The starting design was an antibody Fv that lay against a KTSC domain-containing protein from Methylobacterium, with loops from both chains in contact. All structures and binding outcomes here were computed, and none was measured.

Target: MPKTVTVTLSTPIEGHGAPITQLVFRPPVWRDILPVGEPFTVHRSADGVYFYADNAEAFSHYLETCLVEPAEYSLVESQVGPADTIKAKEVIRDFFIPAAPEGGGSTTSQTSSSSSAAGSPPV

Starting Fv: VH: QVQLVQSGAEVKKPGASVKVSCKASGFNFKFGLIHWVRQAPGQRLEWMGWIDFFKGITIYDAKFQGRVTITRDTSASTAYMELSSLRSEDTAVYYCAREKPNLLVLDVWGQGTLVTVSS VL: DIVMTQSPDSLAVSLGERATINCKSSQSLFESQIEVDLLAWYQQKPGQPPKLLIYWASYRFSGVPDRFSGSGSGTDFTLTISSLQAEDVAVYYCKQTNHGETFGGGTKVEIK

Predicted complex (target, then binder):
């Protein structure tokens, strides 16, 4: 029922009982966003290339406030390794990159974060 | 274990102010909201406002705008609610509550602080 | 401002019987980003702070007994206690958080 995105952990972490094998995130809502804004900024290099620079404090905020499963962020914060952290950050970033929800096709193209979002700044 | 412990009961005269404290313990309280909710004797729960603990952004219910001030001290893990120009109808139990950010609900409540306003 | 209306104001139910509490909002509580209704149910016993029972209209919070269930969507919501126990005597509040923050008026549940 809730709109969520799941990250399958490459390395399971300890829970209070069974191992935790996945992270589940919900999209941010207004009061998640208000204190920290977008978790990245768009920069333009001297040669005109656009790129994204992460705001680590904002990512830390969203990784905590948007985490639905496991219920306790402290389990994640203390145990999740670098590769799975990168996956989780990608999920958070994708919530802020407009989908190209071109409903033209019958198939759901990949997470519509897709082609227009990656490396392409807003005009 | 997350706990919210509030300051003790207060007796005030009309026109005075009261400041209630709400101390968090049992976790590293960095992100999230603290809400303030009051309940007059025999009456419904009444939302007053919240503060974002990280940046100190506040939102107040229109009924209390201008009389309520919510603040926090991050080094003490404590939120405060001050209500000014007290009237007898401000007699109530005042609660603080933590919003669980992922679920957007009030999962941990303080024990309540009775404020009595009498002439 | 959004109005939250609970019914009935009070309810007397025999032990082991079903209690049903209704909550209506003046506006839809559906939040489109998460695709849930931002409606919660709280239980308050005399002299105690409220305790969370149900979030997002129908999800039971951790440690809440199975006899408590929430249902409904949009503007109409229901809390059901399938088999009332003595410890369930309390006032029950719905609360919305989609358009500011608003509690319902409460429903007192008593043993008949």
């Amino acid at each position: 029922m809730p709109k969520t995105v799941t990250v399958t952990l490459s390395t399971p972490i300890e829970g209070h009982g069974a191992p935790i094998t996945q992270l589940v995130f919900r999209p941010p809502v207004w009061r998640d966003i208000l204190p920290v804004g977008e978790p990245f900024t768009v920069h333009r290099s001297a040669d005109g290339v656009y790129f994204y620079a992460d705001n680590a404090e904002a990512f830390s905020h969203y990784l905590e406030t948007c985490l639905v499963e496991p219920a306790e962020y402290s389990l994640v914060e203390s145990q999740v390794g670098p590769a799975d952290t990168i996956k989780a950050k990608e999920v958070i970033r994708d919530f802020f990159i407009p989908a190209a929800p071109e409903g033209g096709g019958s198939t759901t193209s990949q997470t519509s974060s897709s082609s227009s979002a990656a490396g392409s700044p807003p005009v | 274990q997350v706990q919210l412990v509030q300051s003790g009961a207060e007796v005030k005269k009309p026109g005075a102010s009261v400041k209630v404290s709400c101390k968090a313990s049992g976790f590293n309280f960095k992100f999230g909201l603290i809400h303030w909710v009051r309940q007059a004797p025999g009456q419904r729960l009444e939302w007053m406002g919240w503060i974002d603990f990280f940046k100190g952004i506040t939102i107040y219910d229109a009924k209390f705008q201008g009389r309520v001030t919510i603040t926090r001290d991050t080094s003490a893990s404590t939120a405060y609610m001050e209500l000014s120009s007290l009237r007898s109808e401000d007699t109530a139990v005042y609660y603080c509550a933590r919003e669980k950010p992922n679920l957007l609900v009030l999962d941990v409540w303080g024990q309540g602080t009775l404020v009595t306003v009498s002439s | 401002d959004i109005v939250m209306t609970q019914s009935p104001d009070s309810l007397a139910v025999s032990l082991g019987e079903r209690a049903t509490i209704n909550c209506k909002s003046s506006q839809s509580l559906f939040e489109s980003q998460i695709e849930v209704d931002l409606l919660a149910w709280y239980q308050q016993k005399p002299g105690q702070p409220p305790k969370l029972l149900i979030y997002w209209a129908s999800y039971r919070f951790s440690g809440v007994p199975d006899r408590f269930s929430g249902s409904g969507s949009g503007t109409d919501f229901t809390l059901t206690i399938s088999s009332l126990q003595a410890e369930d005597v309390a006032v029950y509040y719905c609360k919305q958080t989609n358009h500011g923050e608003t509690f319902g008026g409460g429903t007192k549940v008593e043993i008949k």

Heavy and light chain residues carry the prefixes H: and L:, and target residues carry none. Numbering is sequential along each chain.

The target's helical R31 sat between the two CDR3 loops, salt-bridged to H:E99 and L:E101, hydrogen-bonded to L:T97 and flanked by H:L104. CDR-H3 also reached R26, T65, L67 and A71. CDR-H1 rested on the helix bearing S60, H61 and E64, and CDR-H2 covered L34, P35, V36 and E57. CDR-L1 and CDR-L2 met the N-terminal P2, with CDR-L1 extending over K3, R26 and V29. Each trial was built on the parent sequence, meaning the best design up to that point.

## Trial 1: H:E99R/L:V36F

H:E99R/L:V36F was predicted to be strongly unfavorable for binding. H:E99 had formed a salt bridge with R31, and L:V36 had leaned on P2. The variant could not be placed reliably, so its contacts were unknown. An arginine facing R31 would replace attraction with repulsion, although the bulkier phenylalanine may also have contributed.

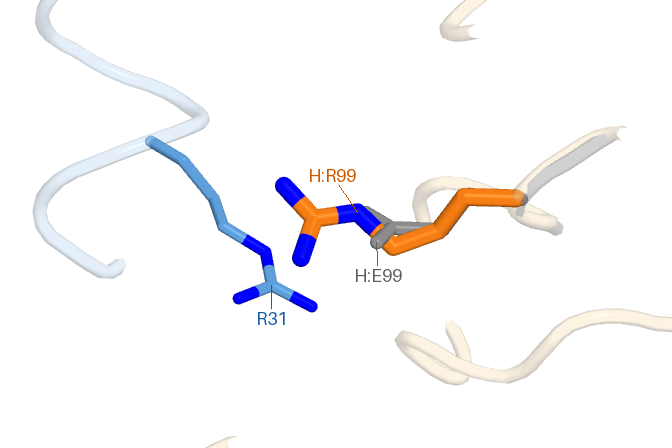
H:E99R laid onto the earlier pose beside R31, with the old side chain gray, the new one orange and the target blue. Each close-up shows one of several predicted models, with close polar atoms joined by dashes; the text follows the consensus of the predictions, so the two can differ.

## Trial 2: H:F54K/L:Q33W

Carrying H:F54K/L:Q33W, the Fv was predicted to bind far worse than the parent sequence. H:F54 in CDR-H2 had covered V36 and E57, while L:Q33 in CDR-L1 only grazed K3 and P27 through V29. No dependable pose emerged. Lysine might have paired with E57 but would be a poor substitute for a ring against V36, and tryptophan added considerable bulk. Either could have been responsible.

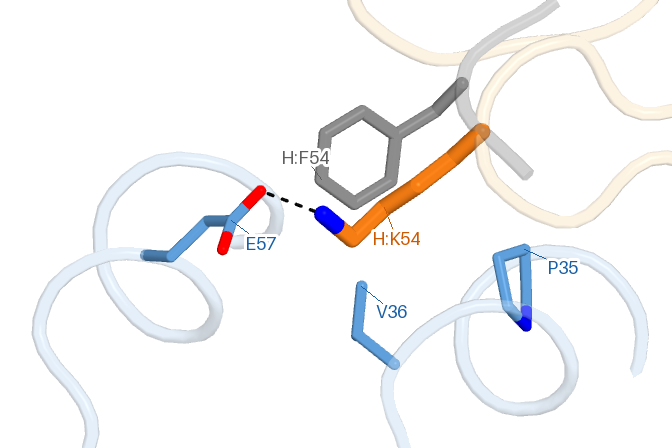
H:F54K near target P35, V36 and E57.

## Trial 3: H:F54G/L:V36L

In the presence of H:F54G/L:V36L, predicted binding appeared greatly diminished. Glycine removed the ring that had covered V36 and E57, and leucine lengthened the side chain beside P2. The placement was again uncertain. Lost nonpolar contact would fit both H:F54 variants, but neither was tested alone.

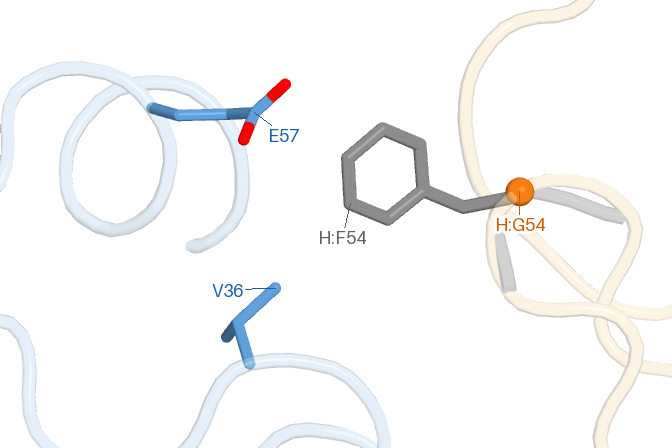
H:F54G laid onto the earlier pose, with target V36 and E57.

## Trial 4: H:F31Y/L:I34Y

In the H:F31Y/L:I34Y variant, predicted recognition of the target was far poorer than in the parent sequence. H:F31 had rested on S60, H61 and E64. L:I34 had nestled against R26 and V29 while making a main-chain hydrogen bond with K3. The added hydroxyl or the new ring may have fitted badly, but no trustworthy pose was available to show which.

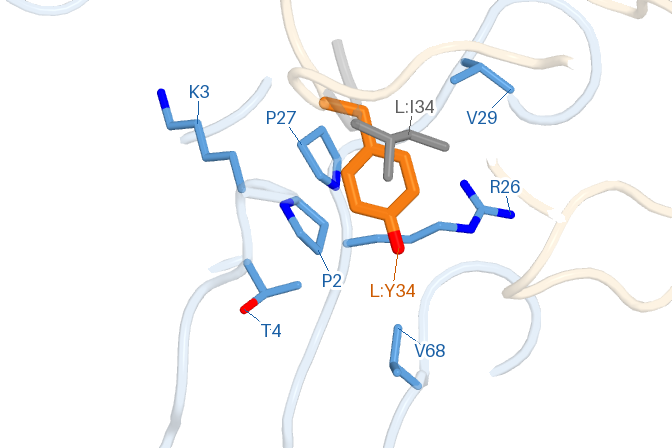
L:I34Y among target P2, K3, R26, V29 and their neighbors.

## Trial 5: H:L33S

In terms of predicted binding, H:L33S was a step backward from the parent sequence. This CDR-H1 leucine had only brushed R31, and serine made no consistent target contact. H:W50 gained contact with R31 and L:W56 with R26, evidently without compensating. Leucine's bulk may have helped shape the site around R31.

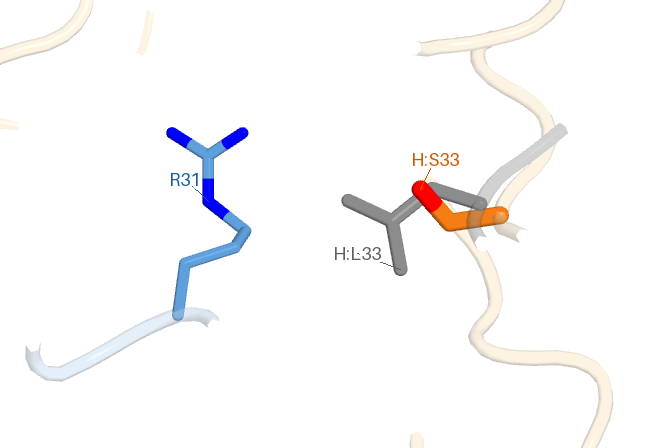
H:L33S beside target R31.

## Trial 6: L:I34D

L:I34D was computed to be strongly unfavorable, and the Fv no longer had a well-defined pose. Isoleucine had lain against R26 and V29, with its backbone bonded to K3. The basic neighbors might seem to invite aspartate, but the position probably needed a nonpolar side chain of suitable shape, which would also fit the earlier tyrosine variant.

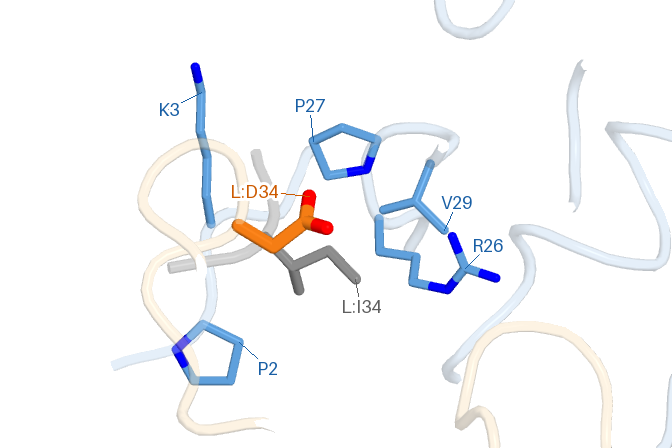
L:I34D laid onto the earlier pose, near target K3, R26, P27 and V29.

## Trial 7: L:T97E

Carrying L:T97E, the Fv was expected to bind much worse than the parent sequence. The CDR-L3 threonine had touched R31 and hydrogen-bonded to it, and glutamate made a salt bridge instead. H:K100 lost its bond to the A71 backbone, while new contacts formed at R26 and P27. Since R31 already had two acidic partners, a third may have cost more in burial and repulsion than it returned.

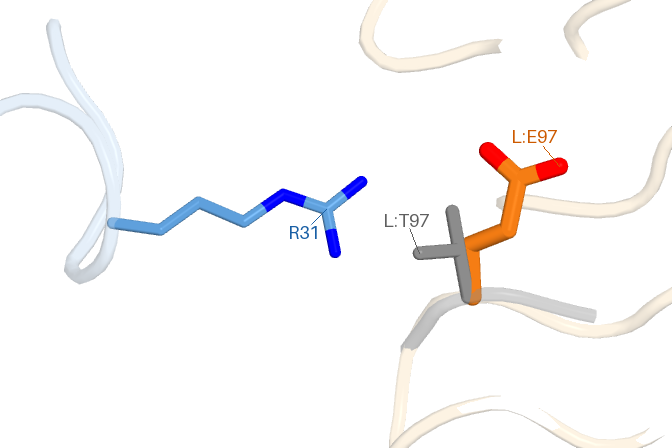
L:T97E beside target R31.

## Trial 8: H:N102P

In the presence of H:N102P, predicted binding appeared enhanced. The CDR-H3 asparagine had touched L67 and hydrogen-bonded to R26 and the backbones of T65 and L67. Proline kept only the main-chain bond to R26, but lay against both L67 and V68. Elsewhere, H:W50 reached W30 and H:K100 lost its A71 bond. A compact nonpolar residue seemed to suit this hydrophobic stretch, despite making fewer hydrogen bonds. The variant became the parent sequence.

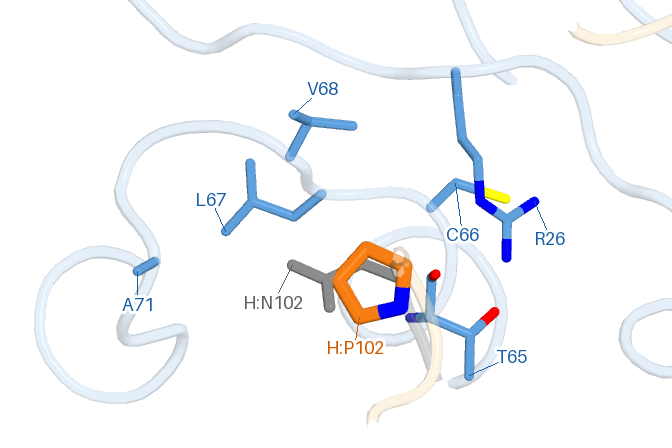
H:N102P with target R26, T65 through V68, and A71.

## Trial 9: L:E35I/L:T97D

In the L:E35I/L:T97D variant, modelled recognition was much poorer than in the parent sequence. Isoleucine still touched K3, as the CDR-L1 glutamate had, but without a complementary charge. Aspartate kept the main-chain bond from L:97 to R31 and lost threonine's side-chain bond, and H:W50 left W30. This again suggested that an acid was unsuitable at L:97, though the two effects could not be separated.

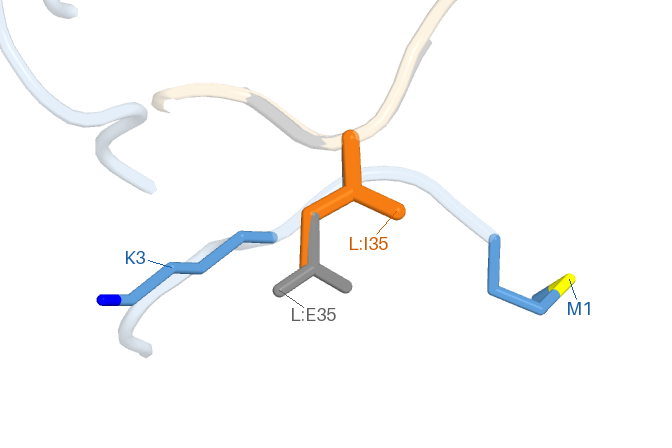
L:E35I near target M1 and K3.

## Trial 10: H:I57A/H:L104G

For predicted binding, H:I57A/H:L104G was a large step backward. H:I57 in CDR-H2 had met L34, and H:L104 in CDR-H3 had spanned V29 and R31. Both substitutions stripped away hydrophobic surface, and glycine may also have loosened the loop. The variant had no reliable placement, and the share of each substitution remained unknown.

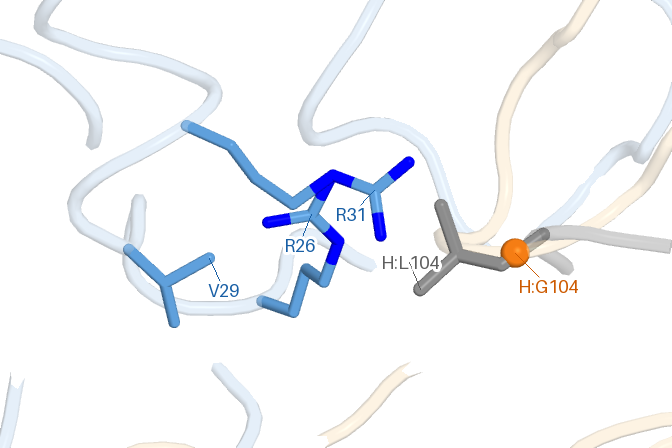
H:L104G near target R26, V29 and R31.

## Trial 11: H:D52E/H:P101R

H:D52E/H:P101R was predicted to be favorable. H:E52 touched P35 just as aspartate had. In CDR-H3, H:R101 preserved proline's main-chain bond to R26 and its contact with T65, and added a salt bridge to D32 and a hydrogen bond to the R31 backbone. H:K30 also paired with E57, and H:L33 and H:W50 closed on R31, while the contacts of H:W50 with W30 and L:E31 with V29 faded. Arginine's reach to an unused acidic partner was a plausible explanation, but H:D52E could have contributed. Both substitutions joined H:N102P in the parent sequence.

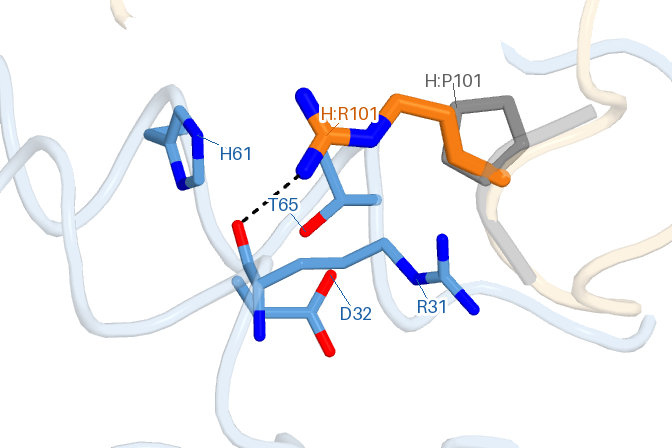
H:P101R with target R31, D32, H61 and T65.

## Trial 12: H:P102A

Carrying H:P102A, the Fv was predicted to bind about as well as the parent sequence. Alanine kept the R26 bond and the contacts with L67 and V68. Having a backbone NH, it also made a main-chain bond with T65, which proline had merely touched. Small size and nonpolar character therefore seemed more important than proline's rigidity. The parent sequence kept proline.

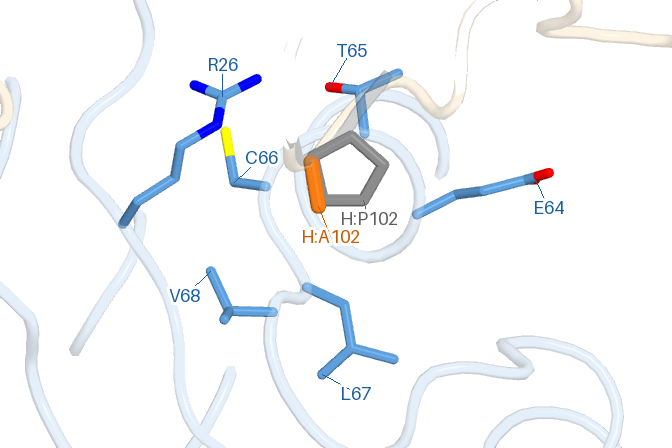
H:P102A with target R26 and E64 through V68.

## Trial 13: L:E31Q

With L:E31Q, predicted binding appeared essentially unaffected. Glutamate and glutamine both just skimmed V29 from CDR-L1, so the charge apparently did little at this edge of the interface. The substitution was not carried forward.

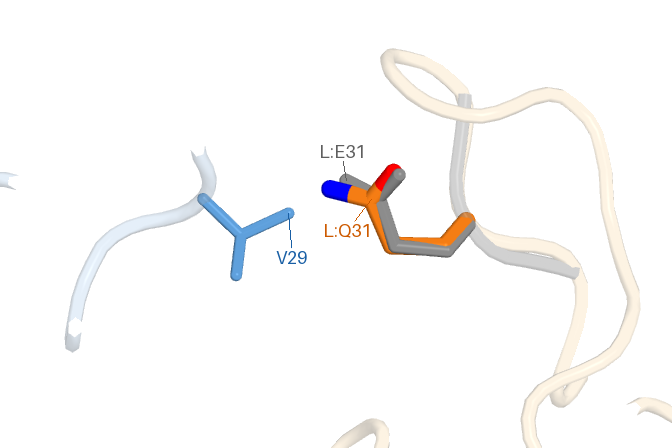
L:E31Q beside target V29.

## Trial 14: H:L33V

In the H:L33V variant, computed recognition was poorer than in the parent sequence. Leucine by now rested against R31, whereas valine made no lasting target contact. H:L104 also lost R31, although L:E31 regained V29. Together with the serine result, this suggested that the position needed leucine's reach, and that hydrophobicity alone was insufficient.

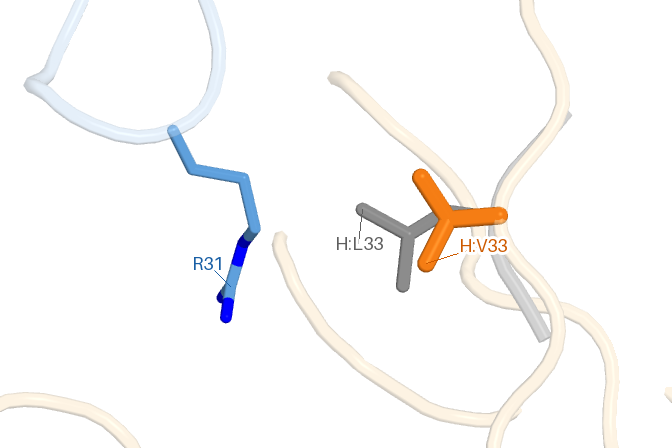
H:L33V beside target R31.

## Trial 15: H:R101F

In terms of predicted binding, H:R101F lost ground against the parent sequence. Phenylalanine kept the T65 contact but gave up the D32 salt bridge and the bonds to R26 and R31. H:P102 shifted from T65 toward R26 and C66, L:E31 met V29, H:F31 lost E64 and H:L33 lost R31. Arginine's polar interactions thus seemed to provide something that bulk could not.

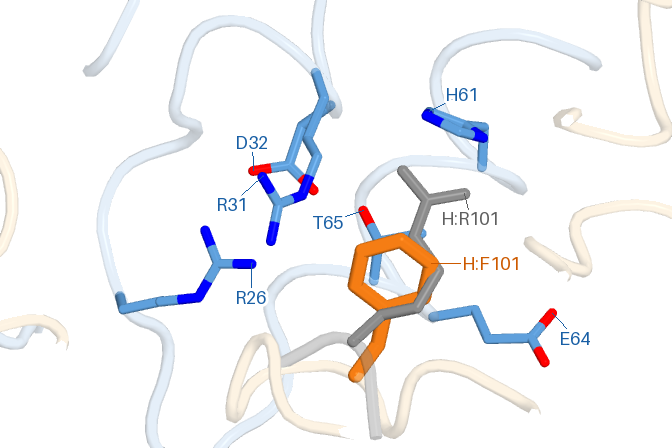
H:R101F with target R26, R31, D32, H61, E64 and T65.

## Trial 16: H:E99D/H:P102N

H:E99D/H:P102N was predicted to be unfavorable. The shorter aspartate still formed a salt bridge with R31 but no longer lay closely against it. The restored asparagine bonded to the T65, L67 and A71 backbones and lost contact with V68, while H:R101 lost its salt bridge to D32. Asparagine had already fared worse than proline, so the cost of H:E99D itself remained uncertain.

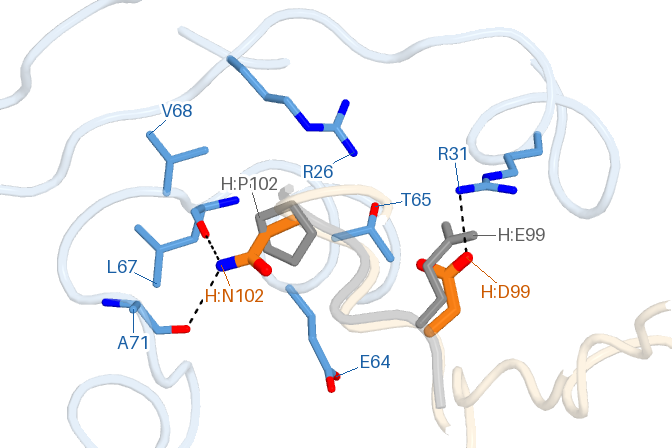
H:P102N and H:E99D with target R26, R31, T65, L67, V68 and A71.

## Trial 17: H:L104I

Carrying H:L104I, the Fv was predicted to bind far worse than the parent sequence. Isoleucine kept the R31 contact but lost V29. H:W50 and H:E99 also lost their close fit against R31, and H:F31 moved from E64 toward E57. Moving the branch nearer the backbone seemed enough to disturb the whole site around R31.

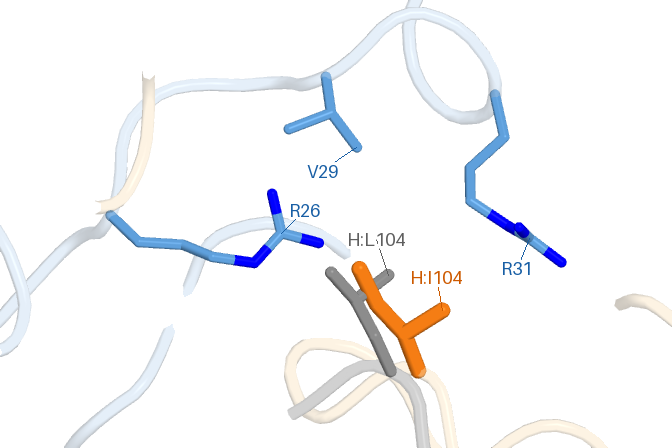
H:L104I with target R26, V29 and R31.

## What the target wants

The best design overall came from trial 11 and carried H:D52E/H:P101R/H:N102P. It was predicted to bind far better than the start, with a confidently modelled interface.

Final Fv: VH: QVQLVQSGAEVKKPGASVKVSCKASGFNFKFGLIHWVRQAPGQRLEWMGWIEFFKGITIYDAKFQGRVTITRDTSASTAYMELSSLRSEDTAVYYCAREKRPLLVLDVWGQGTLVTVSS VL: DIVMTQSPDSLAVSLGERATINCKSSQSLFESQIEVDLLAWYQQKPGQPPKLLIYWASYRFSGVPDRFSGSGSGTDFTLTISSLQAEDVAVYYCKQTNHGETFGGGTKVEIK

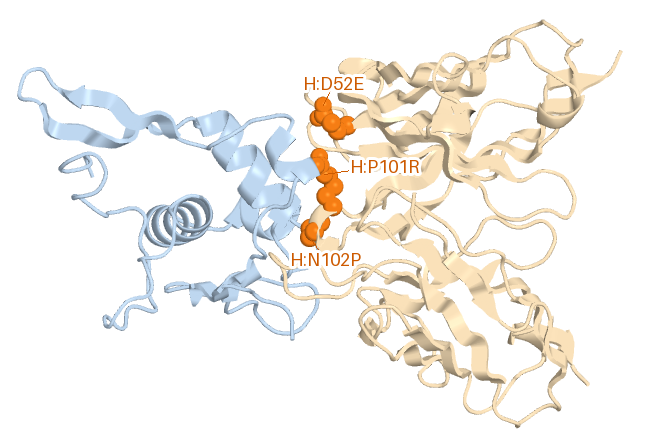
The whole final complex, with the target pale blue, the Fv pale orange and the side chains that differ from the start as orange spheres.

The predictions favored a closely fitted site around R31, with the acids H:E99 and L:E101, a neutral hydrogen-bonding threonine at L:97, and leucines at H:33 and H:104. Next to it, they favored arginine at H:101, reaching D32, and a small nonpolar residue, proline or alanine, at H:102 against L67 and V68. They also favored keeping the nonpolar L:I34 against R26 and V29. The best design retained H:F31, H:F54, H:I57 and L:V36 as well, although these were only ever changed alongside another substitution.

The predictions argued against adding another acid beside R31, shortening H:L33, changing the branching of H:L104, placing an acid at L:34 or trading H:R101 for an aromatic ring. Extra salt bridges and hydrogen bonds did not reliably improve predicted binding, and seemed to help only where the surrounding fit was preserved.